# Substitutions in a nanobody and their effects at the interface

Our target was a dinitrogenase iron-molybdenum cofactor biosynthesis domain-containing protein from Aquaspirillaceae.

The target sequence: MHIALTCQNRRTLSAHAGRCRHFLLTDGERFRSVELDISQTLRESMQGGDWSSHPLAGIEVLITAGVGAGLVQGLARHGIRTVISAQSLPASALAEWLADPQGRAAGHPESIGGGGSHCHF

The starting nanobody, numbered sequentially like the target: QVQLVESGGGSVQAGGSLRLSCAASGYTPSIAYIAWFRQAPGKGDERVAVIVISNGRTNYADSVKGRFTISQDNAKNTVYLQMNSLKPEDTALYYCASLSNDPDYGPEENWGQGTQVTVSS

Computed backbone of the complex, before any changes:
Amino acid sequence: MHIALTCQNRRTLSAHAGRCRHFLLTDGERFRSVELDISQTLRESMQGGDWSSHPLAGIEVLITAGVGAGLVQGLARHGIRTVISAQSLPASALAEWLADPQGRAAGHPESIGGGGSHCHF
Amino acid sequence: QVQLVESGGGSVQAGGSLRLSCAASGYTPSIAYIAWFRQAPGKGDERVAVIVISNGRTNYADSVKGRFTISQDNAKNTVYLQMNSLKPEDTALYYCASLSNDPDYGPEENWGQGTQVTVSS
Repeated sequence: MHIALTCQNRRTLSAHAGRCRHFLLTDGERFRSVELDISQTLRESMQGGDWSSHPLAGIEVLITAGVGAGLVQGLARHGIRTVISAQSLPASALAEWLADPQGRAAGHPESIGGGGSHCHF
Repeated sequence: QVQLVESGGGSVQAGGSLRLSCAASGYTPSIAYIAWFRQAPGKGDERVAVIVISNGRTNYADSVKGRFTISQDNAKNTVYLQMNSLKPEDTALYYCASLSNDPDYGPEENWGQGTQVTVSS
């Protein structure tokens, strides 16, 4: 299972998944950081282009503090399930998902609004 | 740094029970979850149980559900795996792993060295 977490500031989940450039990727055993070019943000990538070459191609789950409905639908077309977490810390959000992988993916995610998180690398 | 040490492994007849311990030391307040994994000969790793440290929520692999119970004693910084109704196919090297939130550097994974469980028919 390949999971990405939005983490613009490398410390907390980001509420703006479409514009996020920094992600944590995991298969449940190992973690790595991925930084997207500004042209490869999820918002830009859902407008067209070749998803198969995208740095996040192959993920099955995106965990984020917020995401817009249009992006959720775009990701779903690529087989990517979007999960909104109320946990601010990425390890806590992943822990919550591992303990209940079926219970929190239902329904439309709602944007949490403008409050920003920044990932530092 | 979080350090994990397993104990409680050994040999037991089918139908028997064992209790494994995973003792955590170091910066333990940052631990988001502890999980037990097992690796049987010639097979990949399987996550058999996970516990969310902050609230005690758990999840189990189907192969062990109803037979294994993960629990915590936060006063001792220790997580247990109670294994009942053991079968020969439970024979494996069992390890615990943790995922922690590091406030400066993001999530950090830690692994124990493992403890052998052998179930004979």

Every structure here, and every gain, loss or lack of change, was estimated by computation rather than measured.

## Y33M + P107V

We began with two substitutions together. The binder's Tyr33, in CDR1, lay against Leu94, Ala95 and Leu98 on a target helix, while its Pro107, in CDR3, touched the target's Leu24.

For the Y33M + P107V variant, the predicted binding affinity improved, and it became the working design. Met33 kept the target's Ala95 and Leu98, and Val107 settled against Phe31, Pro90 and Ala91. The binder's CDR2 also made new contacts with the helix. Valine plausibly suited that nonpolar patch, but this trial could not divide the credit.

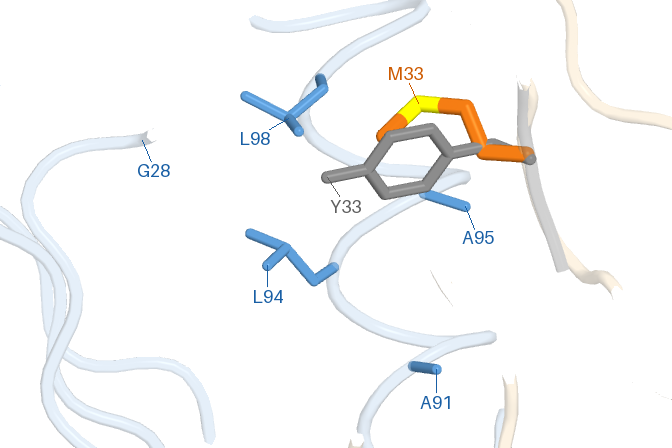
Y33M near the target's Ala91, Leu94, Ala95 and Leu98, with the old side chain gray, the new one orange and target residues blue. Here and below, any dashes link polar atoms that lie close in one sampled model; the text goes by what most predictions agree on, which may be fewer bonds.

## S54H + E109L

The binder's Ser54, in CDR2, only grazed the target's Glu96, and its Glu109, in CDR3, rested on the target's Phe31.

In this binder, S54H + E109L boosted predicted binding, and both were carried forward. His54 reached the target's Ser92 and hydrogen-bonded to Glu96, which lost its bonds to the binder's Asn55 and Arg57. Leu109 stayed on Phe31. The longer reach of histidine may have helped, as may replacing a charge beside an aromatic ring.

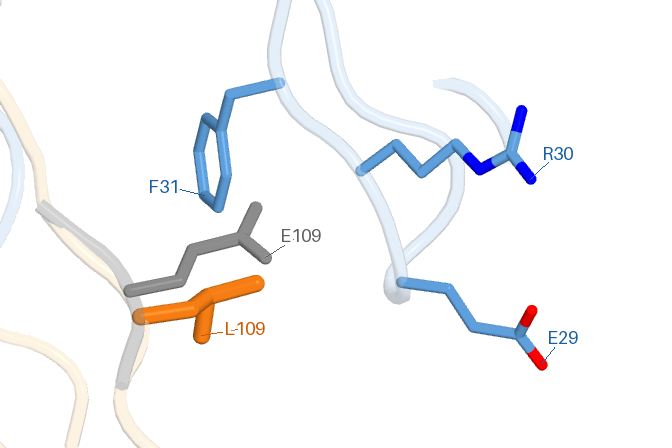
E109L beside the target's Glu29, Arg30 and Phe31.

## A32E

Next came the binder's Ala32, in CDR1, whose methyl group sat against Ala91 of the target helix.

Our model estimated that A32E greatly diminished binding, so the working design kept alanine. Glu32 touched the target's Ala91 and hydrogen-bonded to Ser92, while the binder's Asn101 lost its bond to the Ser92 backbone. That exchange hardly explained so large a drop. Probably the spot was too confined for a long polar side chain.

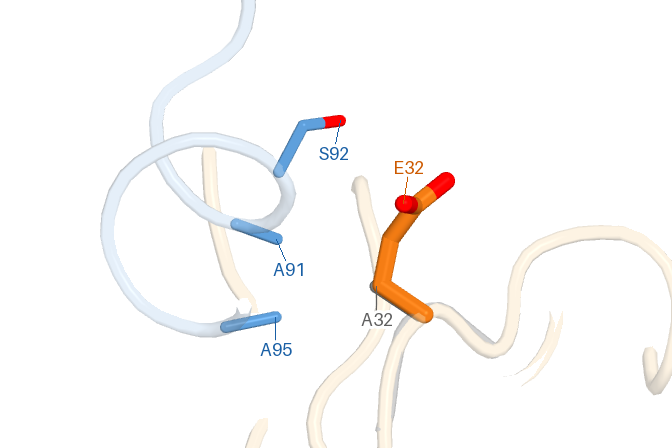
A32E near the target's Ala91, Ser92 and Ala95, with the old binder laid onto the new pose.

## G106D

In the binder's CDR3, Gly106 made only glancing contact with the target's Arg10, Leu24 and Pro90.

The model's output for G106D was impaired binding to the target, and the substitution was dropped. We might have expected a salt bridge, but Asp106 merely brushed Arg10. The binder also lost hydrogen bonds from Asn101 to the target's Ser92 backbone and from the Pro103 backbone to the target's Arg11. Aspartate apparently offered nothing to the nonpolar Leu24 and Pro90 in return.

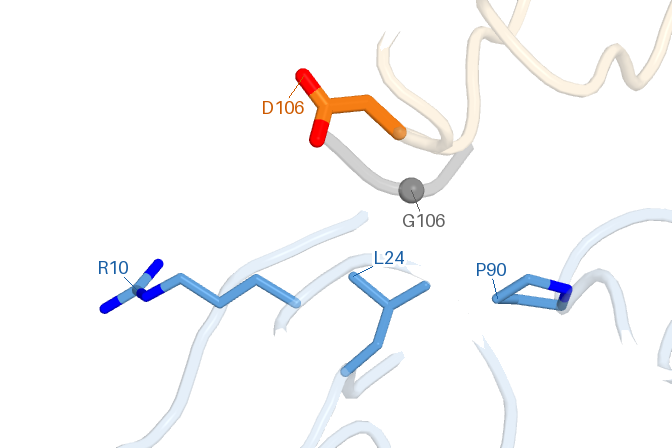
G106D with the target's Arg10, Leu24 and Pro90.

## V52L

The binder's Val52, in CDR2, nestled against Ala95 and Glu96 on the target helix.

What V52L produced, where the target was concerned, was weaker predicted binding, so valine stayed. Leu52 kept those neighbors and added the target's Ala99, but the binder's His54 lost both its contact with Ser92 and its hydrogen bond to Glu96. The larger side chain seemed to gain surface at the expense of its own loop's fit.

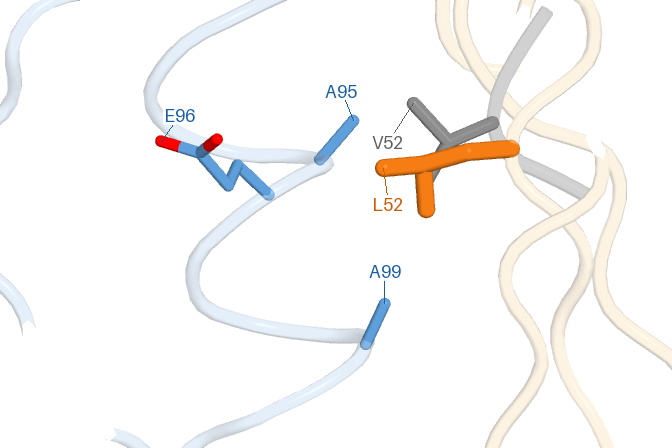
V52L against the target's Ala95, Glu96 and Ala99.

## G106W

This trial returned to the binder's Gly106, still just skimming the target's Arg10, Leu24 and Pro90.

For the G106W variant, the computed affinity held roughly steady, and the working design was unchanged. Trp106 lay across the target's Arg10, Leu24 and Ser33 and hydrogen-bonded to the Arg10 backbone. The same Asn101 and Pro103 bonds disappeared from the binder as with aspartate, so gains and losses may have cancelled.

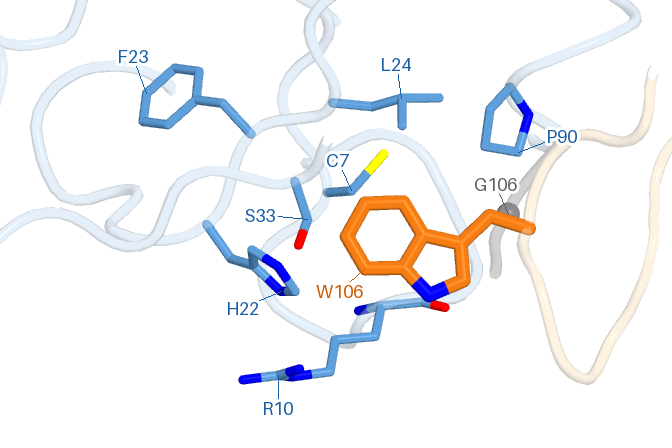
G106W among the target's Arg10, Leu24, Ser33 and Pro90.

## H54N + L109N

The binder's His54 touched the target's Ser92 and hydrogen-bonded to Glu96, while its Leu109 leaned on the target's Phe31.

In this binder, H54N + L109N reduced modelled binding, and neither was kept. Asn54 made no lasting contact. Asn109 stayed on Phe31 and bonded to the backbone of the target's Glu29, but the binder's Asp45 now lay near that same acidic residue. The lost histidine contacts, the like charges or the more polar position 109 could each have contributed.

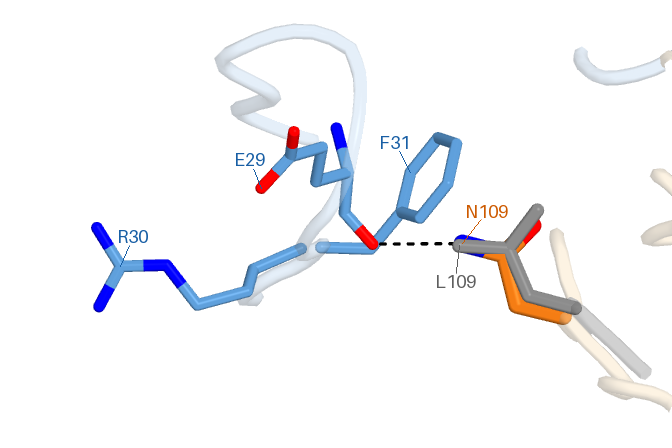
L109N beside the target's Glu29, Arg30 and Phe31.

## A32Q

Here the binder's Ala32, tucked against the target's Ala91, became glutamine.

Our model estimated that A32Q sharply diminished binding, and alanine remained. The variant could not be placed reliably on the target, so we had no contacts to interpret. Still, glutamine resembles glutamate without the charge, and their shared outcome pointed to size or polarity rather than charge alone.

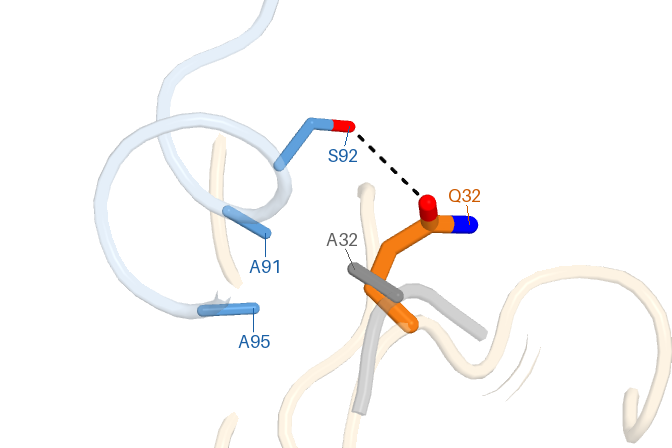
A32Q near the target's Ala91, Ser92 and Ala95.

## V52R

The binder's Val52, beside the target's Ala95 and Glu96, was exchanged for positively charged arginine.

The model's output for V52R was severely impaired binding, so the working design stood. No trustworthy arrangement of the complex emerged. Recalling leucine, we could infer that room was limited here, and that a nearby opposite charge did not pay for the bulk.

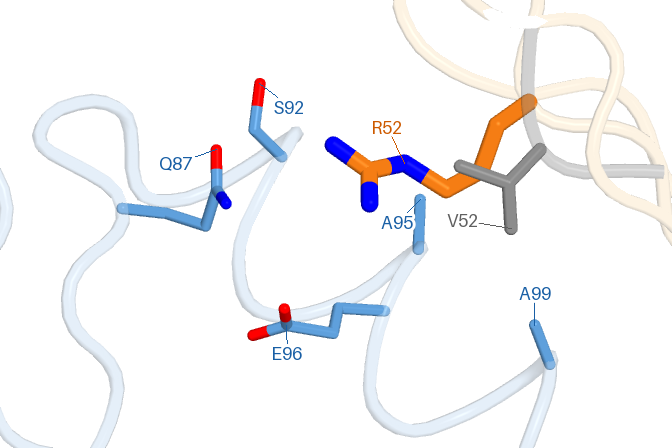
V52R with the target's Ser92, Ala95, Glu96 and Ala99.

## N55E

Further along CDR2, the binder's Asn55 was by now only lightly touching the target's Glu96.

What N55E produced was weaker predicted binding, and it was set aside. Glu55 found no stable partner, and the binder's Val52 lost its contact with Glu96, while its His54 lost the hydrogen bond to that residue and its contact with Ser92. Repulsion between the glutamates may have eased the loop away from the helix.

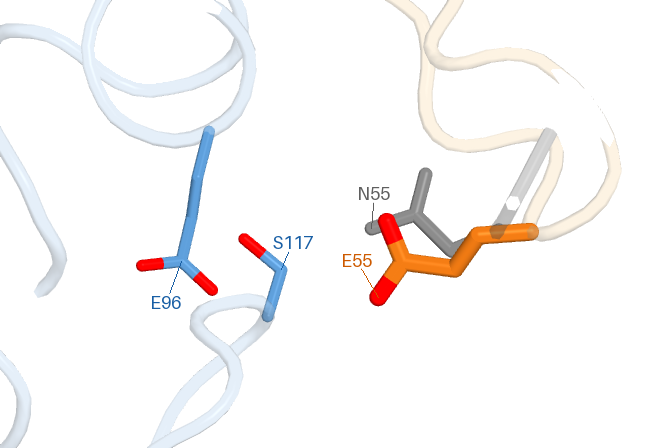
N55E with the target's Glu96 and Ser117.

## L99E + V107T

In CDR3, the binder's Leu99 touched the target's Phe31, Ala91, Leu94 and Ala95, and its Val107 touched Phe31, Pro90 and Ala91.

For the L99E + V107T variant, the predicted affinity declined steeply, and both were discarded. The model found no dependable binding geometry. Putting a charge and a hydroxyl into this oily patch would probably cost water contacts without replacing them, though we could not separate the two effects.

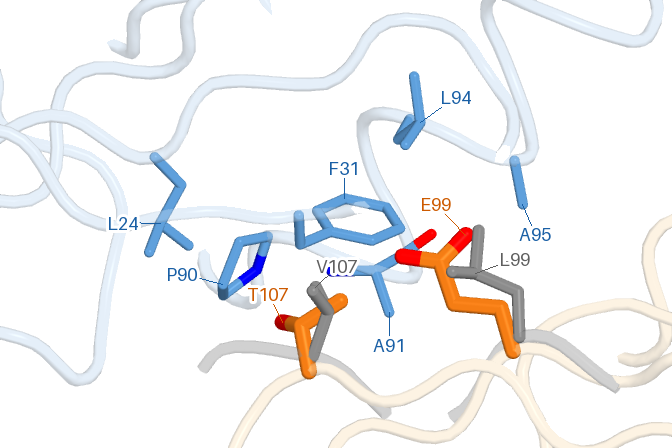
L99E + V107T near the target's Phe31, Pro90, Ala91 and Leu94, with the variant laid onto the earlier design's pose.

## G106V

The binder's Gly106, at the fringe of the target's Arg10, Leu24 and Pro90, now became valine.

In this binder, G106V boosted predicted binding and entered the working design. Val106 fitted against the target's Leu24 and Pro90. The binder's Asn101 and Pro103 lost the same bonds as with aspartate and tryptophan, so those losses could not explain the differences. A compact nonpolar side chain seemed the best match, and of these replacements only valine engaged Pro90.

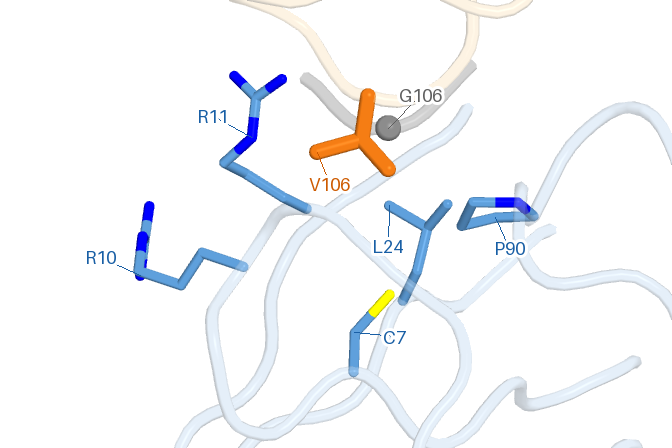
G106V with the target's Arg10, Leu24 and Pro90, with the old binder laid onto the new pose.

## M33Y

This substitution restored the starting residue. By this point, the binder's Met33 touched the target's Ala95, Leu98 and terminal Phe121.

Our model estimated that M33Y boosted binding, and tyrosine was carried forward. Tyr33 kept those contacts and added a hydrogen bond to the Phe121 backbone. The binder's framework Arg47 also engaged Phe121, while its Leu109 left the target's Glu29 and Phe31. Securing the target's tail probably helped. The result hinted that valine had driven the first trial's gain, although the surroundings had since changed.

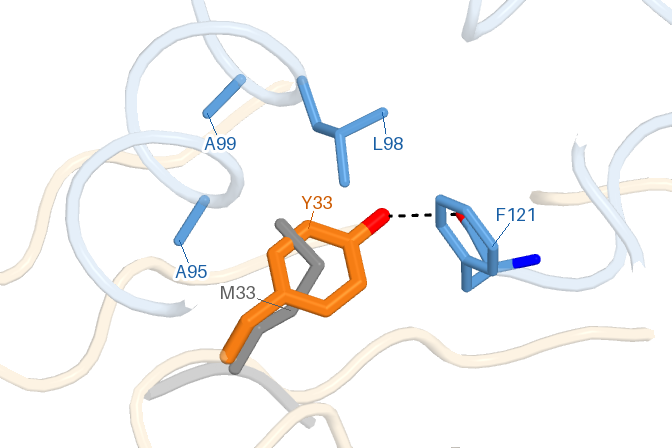
M33Y beside the target's Ala95, Leu98 and Phe121.

## V52E + Y105F

The binder's Val52 still sat against the target's Ala95 and Glu96, while its Tyr105, in CDR3, scarcely reached the target's Leu24.

The model's output for V52E + Y105F was impaired binding, and neither was retained. Glu52 kept valine's neighbors but brought negative charge close to Glu96. The binder's His54 lost its Glu96 hydrogen bond and its contacts with the target's Gln87 and Ser92, and Phe105 had no consistent contact. Crowding and repulsion at position 52 were plausible causes, but Y105F was never tested alone.

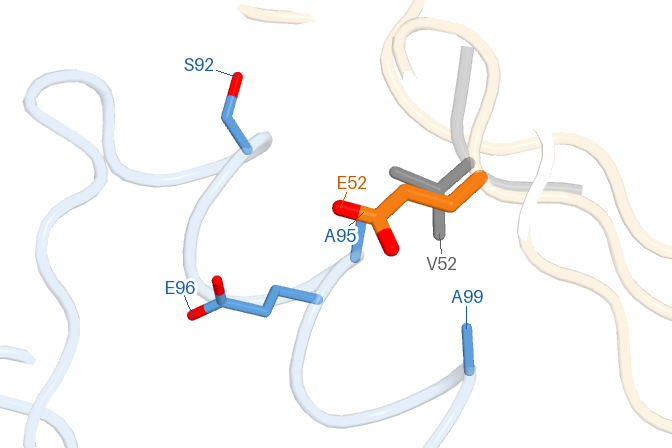
V52E near the target's Ser92, Ala95, Glu96 and Ala99.

## Y33G + R57K

The binder's Tyr33 covered the target's Ala95, Leu98 and Phe121, bonding to the Phe121 backbone. Its Arg57, in CDR2, formed a salt bridge with the target's Asp100.

What Y33G + R57K produced was weaker modelled binding, so the working design stood. The binder shifted, with Gly33 only brushing the target's Ala95 and Lys57 only brushing Ala99. Its framework Phe37 and Arg47 lost contacts with the target's His120 and Phe121, respectively. Losing either the ring or the salt bridge could have mattered.

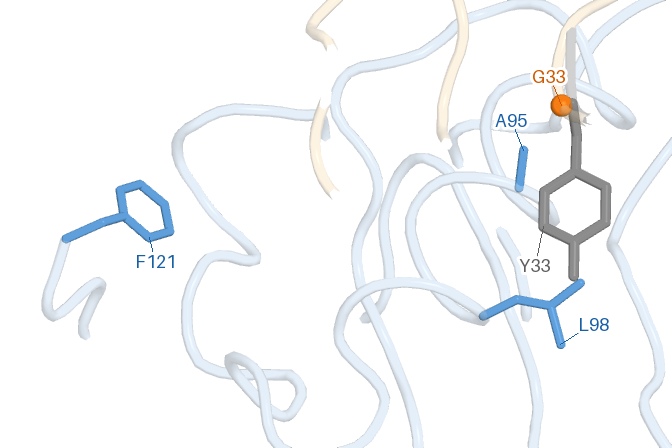
Y33G with the target's Ala95, Leu98 and Phe121.

## What the predictions favored

The best design overall was the one reached with M33Y, and it differed from the start by S54H + G106V + P107V + E109L. Its predicted binding was far better than the start's, and its interface was modelled with confidence.

Its sequence: QVQLVESGGGSVQAGGSLRLSCAASGYTPSIAYIAWFRQAPGKGDERVAVIVIHNGRTNYADSVKGRFTISQDNAKNTVYLQMNSLKPEDTALYYCASLSNDPDYVVELNWGQGTQVTVSS

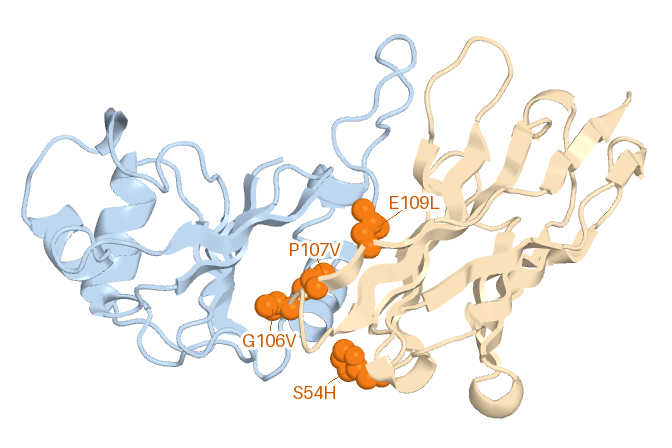
The whole final complex, with the target pale blue, the binder pale orange and the side chains that differ from the start as orange spheres.

So what did this target want? The predictions favored nonpolar CDR3 side chains, Leu99, Val106 and Val107, over the patch formed by the target's Leu24, Phe31, Pro90, Ala91 and Leu94. Along the target helix, they favored a small Ala32 and a compact Val52 in the binder. At the target's tail, they preferred Tyr33, which offered Phe121 both a ring and a hydrogen bond, with the binder's Phe37, Arg47, Leu109 and Trp111 gathered around His120 and Phe121.

Polar links completed the favored interface, though none was tested alone: binder His54 to target Glu96, Arg57 to Asp100, Asn59 to the Ala99 backbone, and Asn101 to Ser92 and the Ala91 backbone.

The predictions argued against longer side chains at binder positions 32 and 52, acidic residues facing the target's Glu96, and charge on its nonpolar patch. They favored additions that filled the available space while leaving the binder's hold on the helix largely intact.